Side-chain swaps in a nanobody against an LpdD-like protein

Target, an LpdD-like chaperone-like domain-containing protein from Phascolarctobacterium: MATVAGNIELSVTVFLCGEDLNVSVVGGSKGHIGACAIAFLLGKNIEANLTVIDRHKEGALAEDTAKKLTSLFSCVATVSVGIHIDNAEKEEIKLLVRNFEQCIKILIKKLRKII

Starting binder, a nanobody (VHH): EVQLVESGGGVVQPGGSLRLSCAASGFTISNYDMYWYRQAAGIERELIASITDRGRINYVDSVKGRFTISRDNSENTMYLQMNSLRAEDTGLYYCARDAADVVGNIISVNNDGIYWGQGTLVTVSS

The site is a target strand (L10 to L16) and a neighboring helix (about N99 to I114). The binder's CDR3 runs along the strand, with N105, I107, V109 and N111 making backbone hydrogen bonds to target L16, V14, V12 and L10, respectively. Binder I107 and V109 also rest against hydrophobic residues, while binder D33, D53 and D98 meet lysines on the helix. Numbering is sequential along each chain and follows no antibody scheme.

All structures and changes in binding described here are computed predictions, not laboratory measurements. Each mutant is built from and compared with the incumbent, the best design so far, which is initially the starting nanobody. Swaps always refer to the binder.

(1) D53N/D98S/I114L ranks far worse. In the incumbent, binder D53 and D98 form salt bridges with target K113 and K110, and binder I114 grazes the helix. The mutant has no reliable pose. Removing this much negative charge opposite the lysines may be responsible, but the swaps cannot be judged separately.

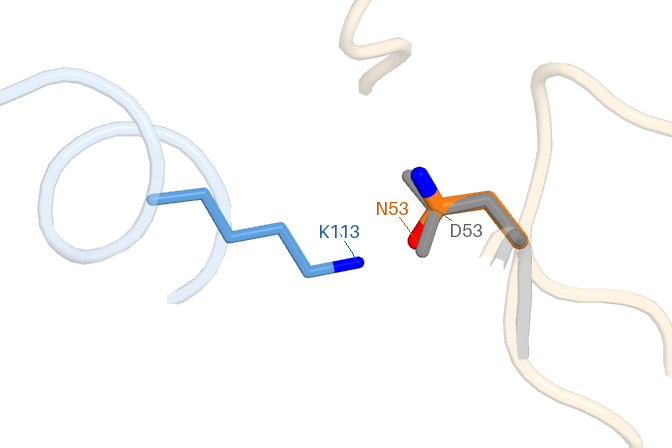
D53N overlaid on the incumbent's pose near target K113, with the old side chain in gray, the new one in orange and target residues in blue. Dashes in these pictures mark polar contacts in a single prediction; the text goes by what most predictions agree on, which may be fewer bonds.

(2) Y32F/S108I/D112K is predicted to bind worse. Binder Y32 has no stable contact, S108 skims the strand, and the D112 backbone hydrogen-bonds to target Q102. The mutant cannot be placed with confidence. Its sharpest chemical change is the charge reversal at 112, where a long cationic side chain may be unwelcome.

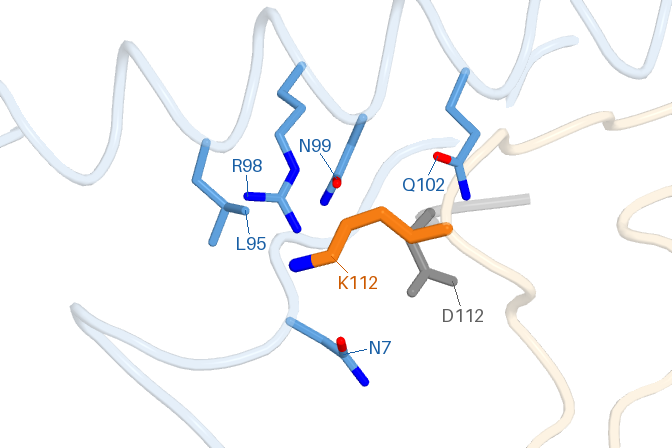
D112K overlaid on the incumbent's pose, with target N7, L95, R98, N99 and Q102.

(3) Y35N/S108Q/I114D is computed to be unfavorable. Binder Q108 gains a hydrogen bond to target T13, but the shorter N35 loses the tyrosine's bond to target K109, and D114 makes no lasting contact. Binder D33 moves from target K109 and K113 to K110, and binder D53 gives up K113. The losses along the helix appear to outweigh the gains, including new packing against target I106 and L111.

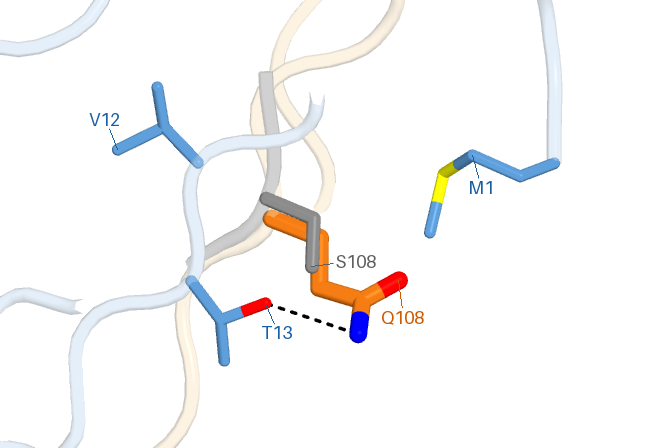
S108Q beside target M1, V12 and T13.

(4) D53S/N105S/I114T ranks worse. The swaps remove the charge that pairs with target K113, shorten the residue whose backbone bonds to target L16, and make a marginal helix contact more polar. Serine could in principle keep the backbone bond, and without a dependable pose the cause stays open.

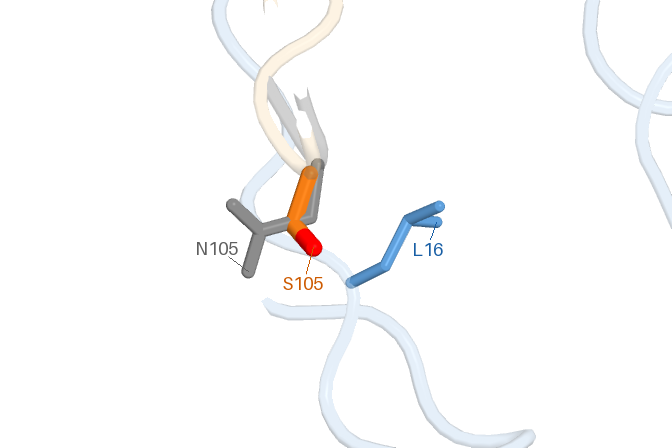
N105S beside target L16.

(5) V102L/N105G/N110G is predicted to bind far worse. In the incumbent, binder V102 lies against target K110 and I114, N105 pairs with target L16, and N110 hydrogen-bonds to target S11. No convincing complex emerges for the mutant. Glycines near both ends of the pairing segment may leave it too flexible to hold an extended shape.

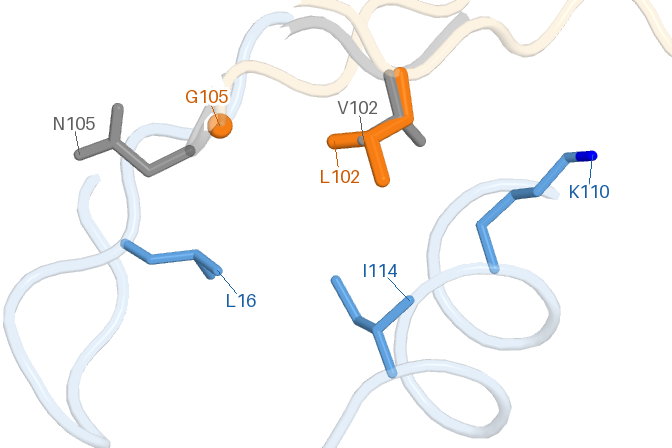
N105G and V102L with target L16, K110 and I114.

(6) I106V/N111V/I114N ranks worse than the incumbent. Valine at binder 106 offers less surface to target F15, and valine at 111 lacks the amide that can bond to the backbone of target L10. Either loss could loosen the hold on the strand, although the mutant's pose is too uncertain to confirm this.

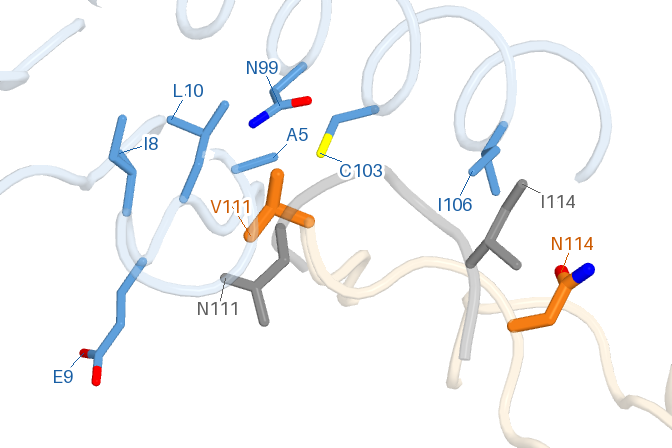
N111V and I114N with target residues including E9, L10, N99 and I106.

(7) D98Y/I107Y/V109Y is computed to be strongly unfavorable. Binder I107 normally nestles among target V14, L16, L107 and I114, and binder V109 among target C103, I106 and L107. Tyrosine is probably too bulky and polar for these spaces between strand and helix. The acid facing target K110 is also removed, and no reliable pose remains.

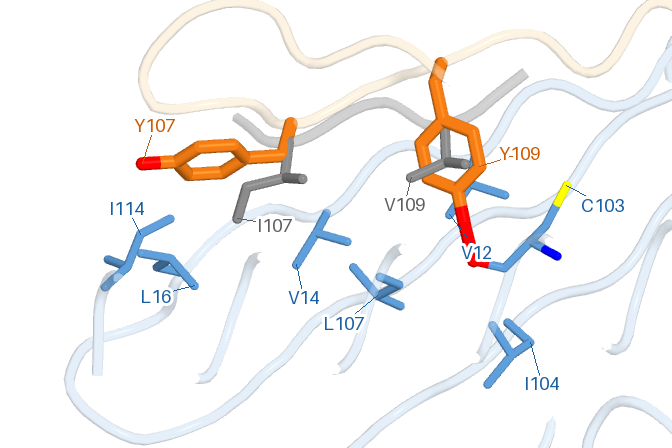
I107Y and V109Y amid target residues including V12, V14, L16, C103 and L107.

(8) D33A/N105D/G113S ranks far worse. Alanine cannot make the salt bridges from binder D33 to target K109 and K113. The other swaps put a charge beside hydrophobic target L16 and a side chain where glycine brushes target C103 and I106. Each is a plausible liability, but the mutant's placement is unresolved.

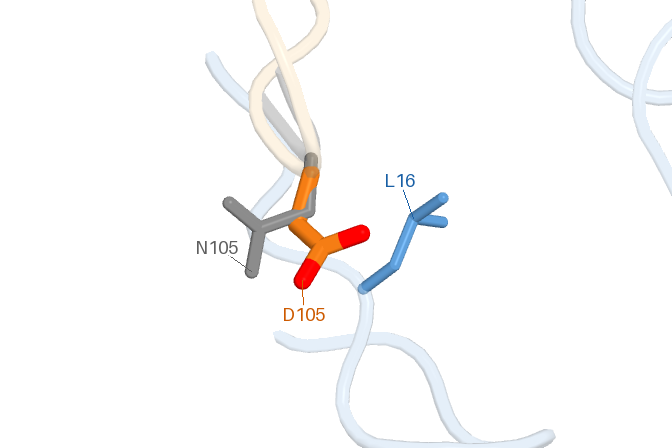
N105D beside target L16.

(9) A100E/I107W/V109Y is predicted to bind much worse. Glutamate replaces the small alanine lying against target K110, and aromatic rings again replace the aliphatic side chains at binder 107 and 109. There is no trustworthy pose. Together with mutant 7, this suggests that the hydrophobic groove has little room for large rings.

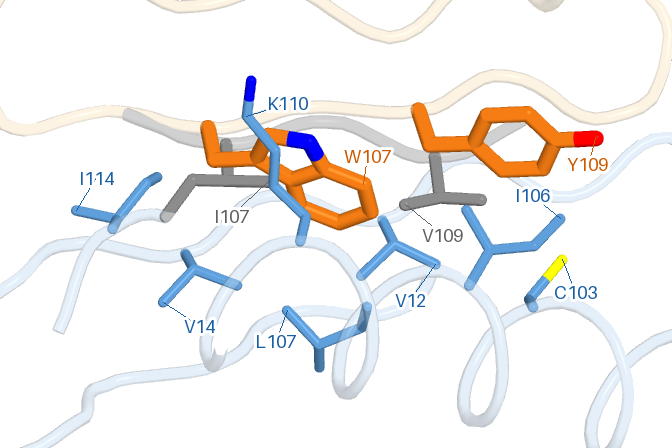
I107W and V109Y amid target residues including V12, V14, C103, L107 and I114.

(10) D33Y/Y35E/V102D is computed to be highly unfavorable. The mutant gives up the carboxylate that bridges target K109 and K113 and the hydroxyl that bonds to K109. It also places a charge where binder V102 meets target K110 and I114. With no settled pose, it seems that simply adding acids near the lysines does not replace the original contacts.

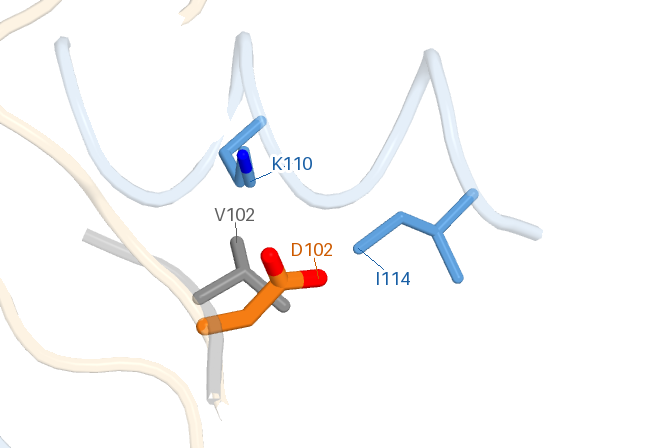
V102D with target K110 and I114.

(11) N31R/S108I/D112G ranks better and becomes the incumbent. Binder R31 makes no stable contact, I108 only skims the strand, and G112 loses the backbone bond to target Q102. Binder I107 trades packing against target V14 and L16 for L111, while binder D33 releases target K109. These contacts do not readily explain the gain. Since S108I also appears in mutant 2, glycine may suit position 112 better than lysine, although the CDR1 swaps differ too.

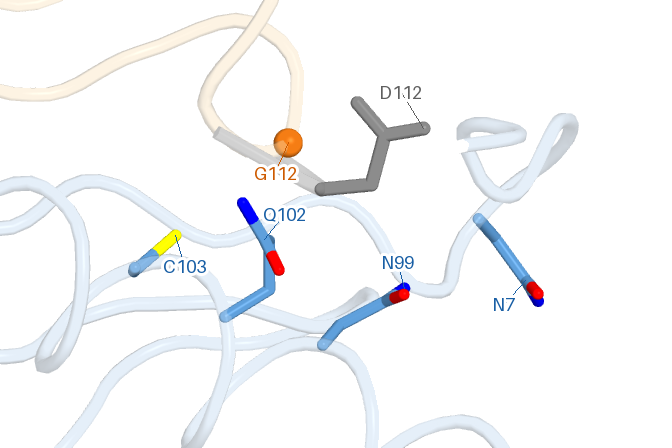
D112G with target N7, N99, Q102 and C103.

(12) D98N/I108T/N110S is predicted to bind worse than the new incumbent. Neutral N98 loses the salt bridge to target K110, S110 fails to keep the hydrogen bond to target S11, and T108 remains peripheral. Binder Y35 also loses target K109. Renewed contacts with target V14, L16 and Q102 apparently do not offset these polar losses.

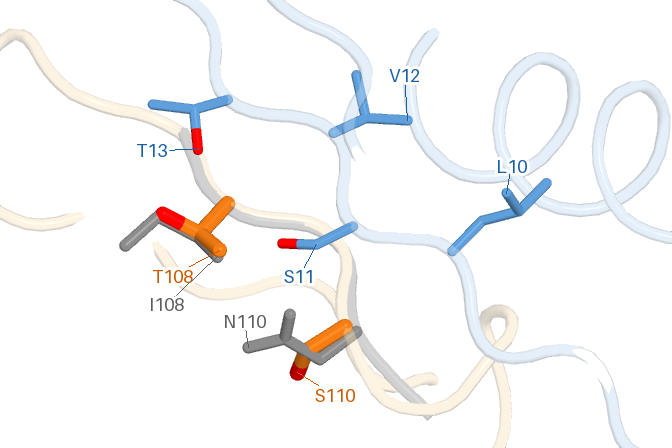
I108T and N110S along target L10, S11, V12 and T13.

(13) V109G/G112I/I114T ranks far worse. Glycine at binder 109 removes the side chain seated against target C103, I106 and L107, whereas positions 112 and 114 have only glancing contacts to lose. The mutant yields no credible pose. An emptied hydrophobic pocket is a likely reason, though added bulk at 112 may contribute.

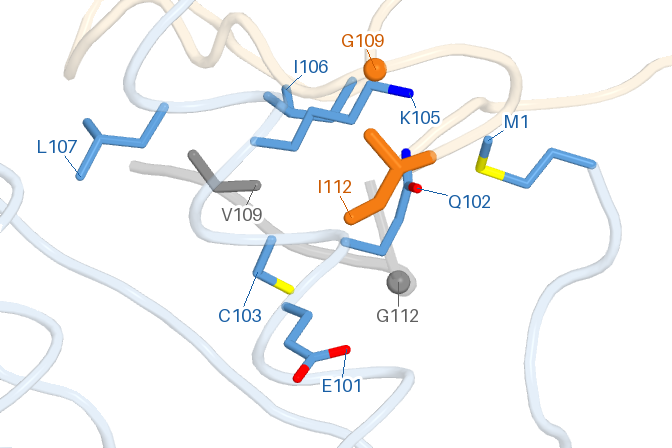
V109G and G112I overlaid on the incumbent's pose, near target Q102, C103, I106 and L107.

(14) R56S/D98G/I114E is computed to be favorable, and all three swaps are carried forward. None of the new residues holds a steady contact, and G98 gives up both the salt bridge to target K110 and packing against target I106. The pose shifts, however. Binder D33 now lies against target K110 and pairs with its charge, and binder Y35 switches from target K109 to K113. Binder D53 leaves target K113, and binder V102 leaves target K110. The benefit may come from this rearranged grip on the helix, with no single swap demonstrably responsible.

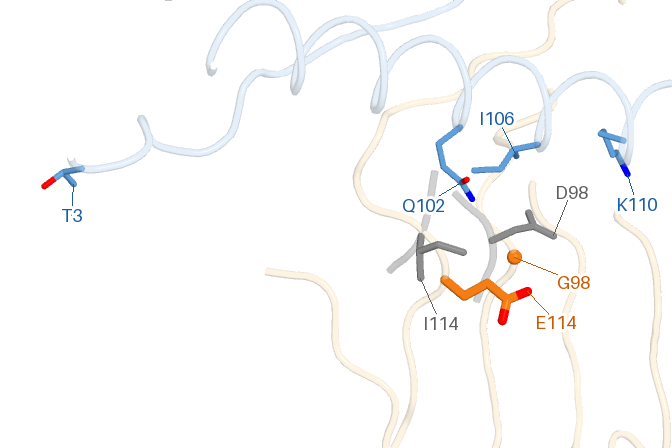
D98G and I114E with target T3, Q102, I106 and K110.

(15) D53A/N105R/I106L ranks worse. Binder D53, now paired with target K110, loses that salt bridge as alanine. R105 keeps the backbone pairing with target L16 and leans on F15, but lacks asparagine's additional bond to the L16 backbone. L106 still meets target F15. The binder shifts, gaining packing against target Q102 and K110 while its D33 and Y35 lose target K113. The new packing seems a poor exchange for the polar contacts.

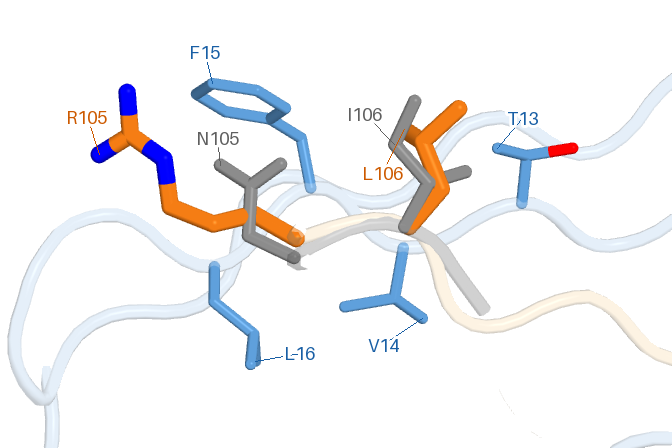
N105R and I106L along target T13, V14, F15 and L16.

(16) D53T/D101E/V103I is predicted to bind better and replaces the incumbent. Binder T53 exchanges the salt bridge to target K110 for a hydrogen bond, and binder I107 gains packing against target L111. Positions 101 and 103 have no stable contact before or after. A charge at 53 thus appears dispensable in this pose, where threonine still engages the lysine, but the gain cannot be assigned to that swap alone.

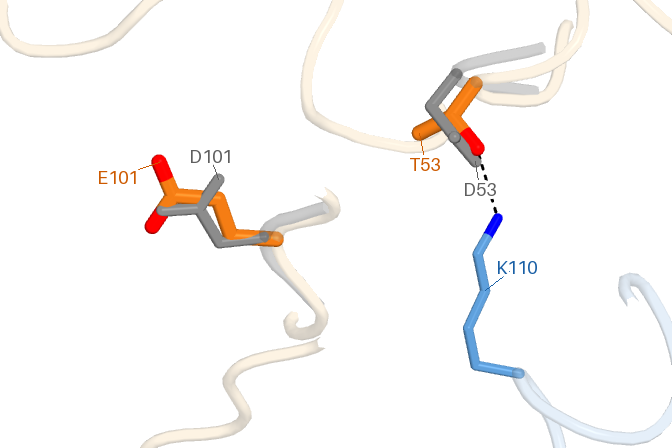
D53T and D101E with target K110.

(17) R54W/N105I/N110F is computed to be strongly unfavorable. In the incumbent, binder R54 lies against target I114 and bonds to its backbone, N105 bonds to the backbone of target L16, and N110 bonds to target S11. The mutant has no dependable pose, plausibly because hydrophobic side chains cannot reproduce these hydrogen bonds.

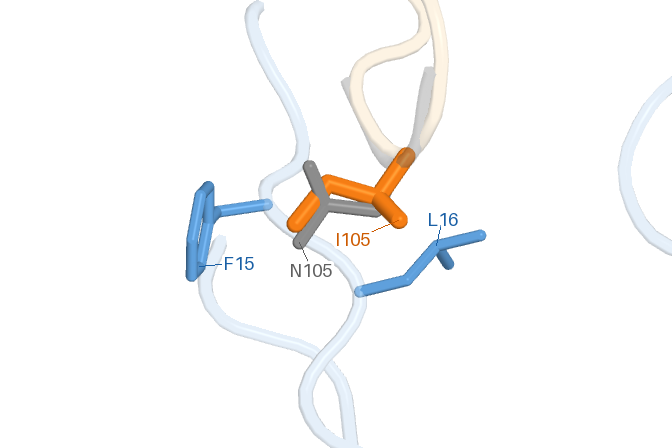
N105I overlaid on the incumbent's pose, with target F15 and L16.

(18) R31K/N105G/G112D ranks far worse. R31K is a conservative change at a position without steady contact. N105G removes the amide that bonds to target L16 and loosens the backbone, while G112D restores the starting aspartate where glycine grazes target A2. The pose is again uncertain. Every mutant that replaces N105 ranks worse, which casts suspicion on that swap without isolating it.

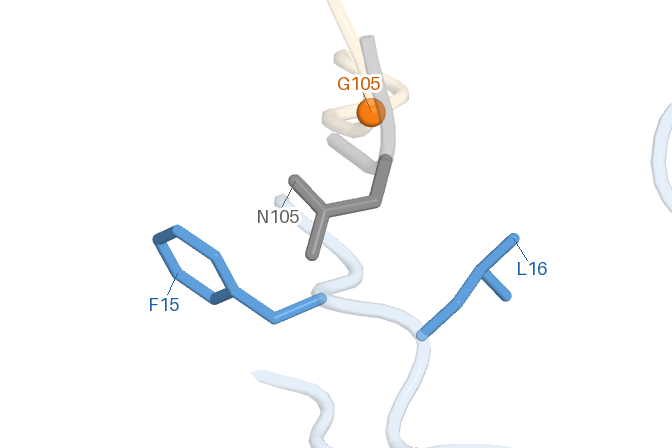
N105G with target F15 and L16.

The best design overall is mutant 16, which carries N31R/D53T/R56S/D98G/D101E/V103I/S108I/D112G/I114E relative to the start. It ranks far better than the starting nanobody, and its interface is predicted with confidence.

Final sequence: EVQLVESGGGVVQPGGSLRLSCAASGFTISRYDMYWYRQAAGIERELIASITTRGSINYVDSVKGRFTISRDNSENTMYLQMNSLRAEDTGLYYCARGAAEVIGNIIIVNNGGEYWGQGTLVTVSS

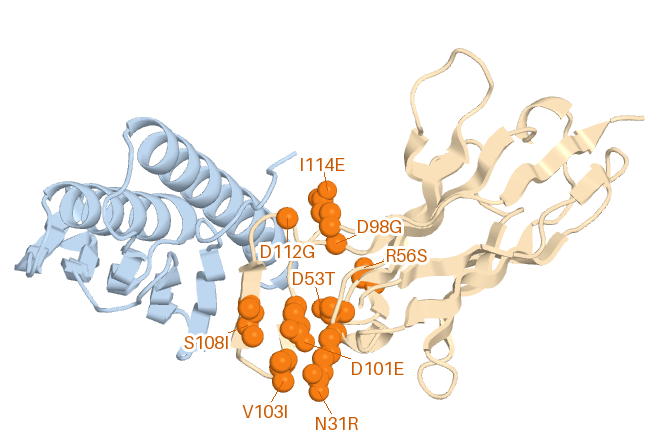
The whole final complex, with the target in pale blue, the binder in pale orange and side chains that differ from the start as orange spheres.

The predictions favor a binder whose CDR3 pairs, backbone to backbone, with the target strand from L10 to L16. Medium-sized branched aliphatic residues suit the groove beside it: binder I107 against target L16, L111 and I114, and binder V109 against target C103, I106 and L107. Binder I106 covers target F15. Asparagine is favored at binder 105, 110 and 111, adding hydrogen bonds to target L16, S11 and L10. All these residues are retained from the start, and the gains come from changes around them, including glycines at binder 98 and 112.

On the helix, the predictions favor well-placed acidic and hydroxyl groups: binder D33 bridging target K110 and K113, Y35 bonding to K113, and T53 bonding to K110. Small alanines at binder 99 and 100 fit against target I106 and K110, and binder R54 reaches the backbone of target I114.

The predictions disfavor aromatic rings at binder 107 and 109, glycine within the strand-pairing segment, replacement of its asparagines, and loss of D33 or Y35. Other acids can be given up where the target lysines keep suitable partners. Because every mutant combines several swaps, these preferences at individual positions remain inferences.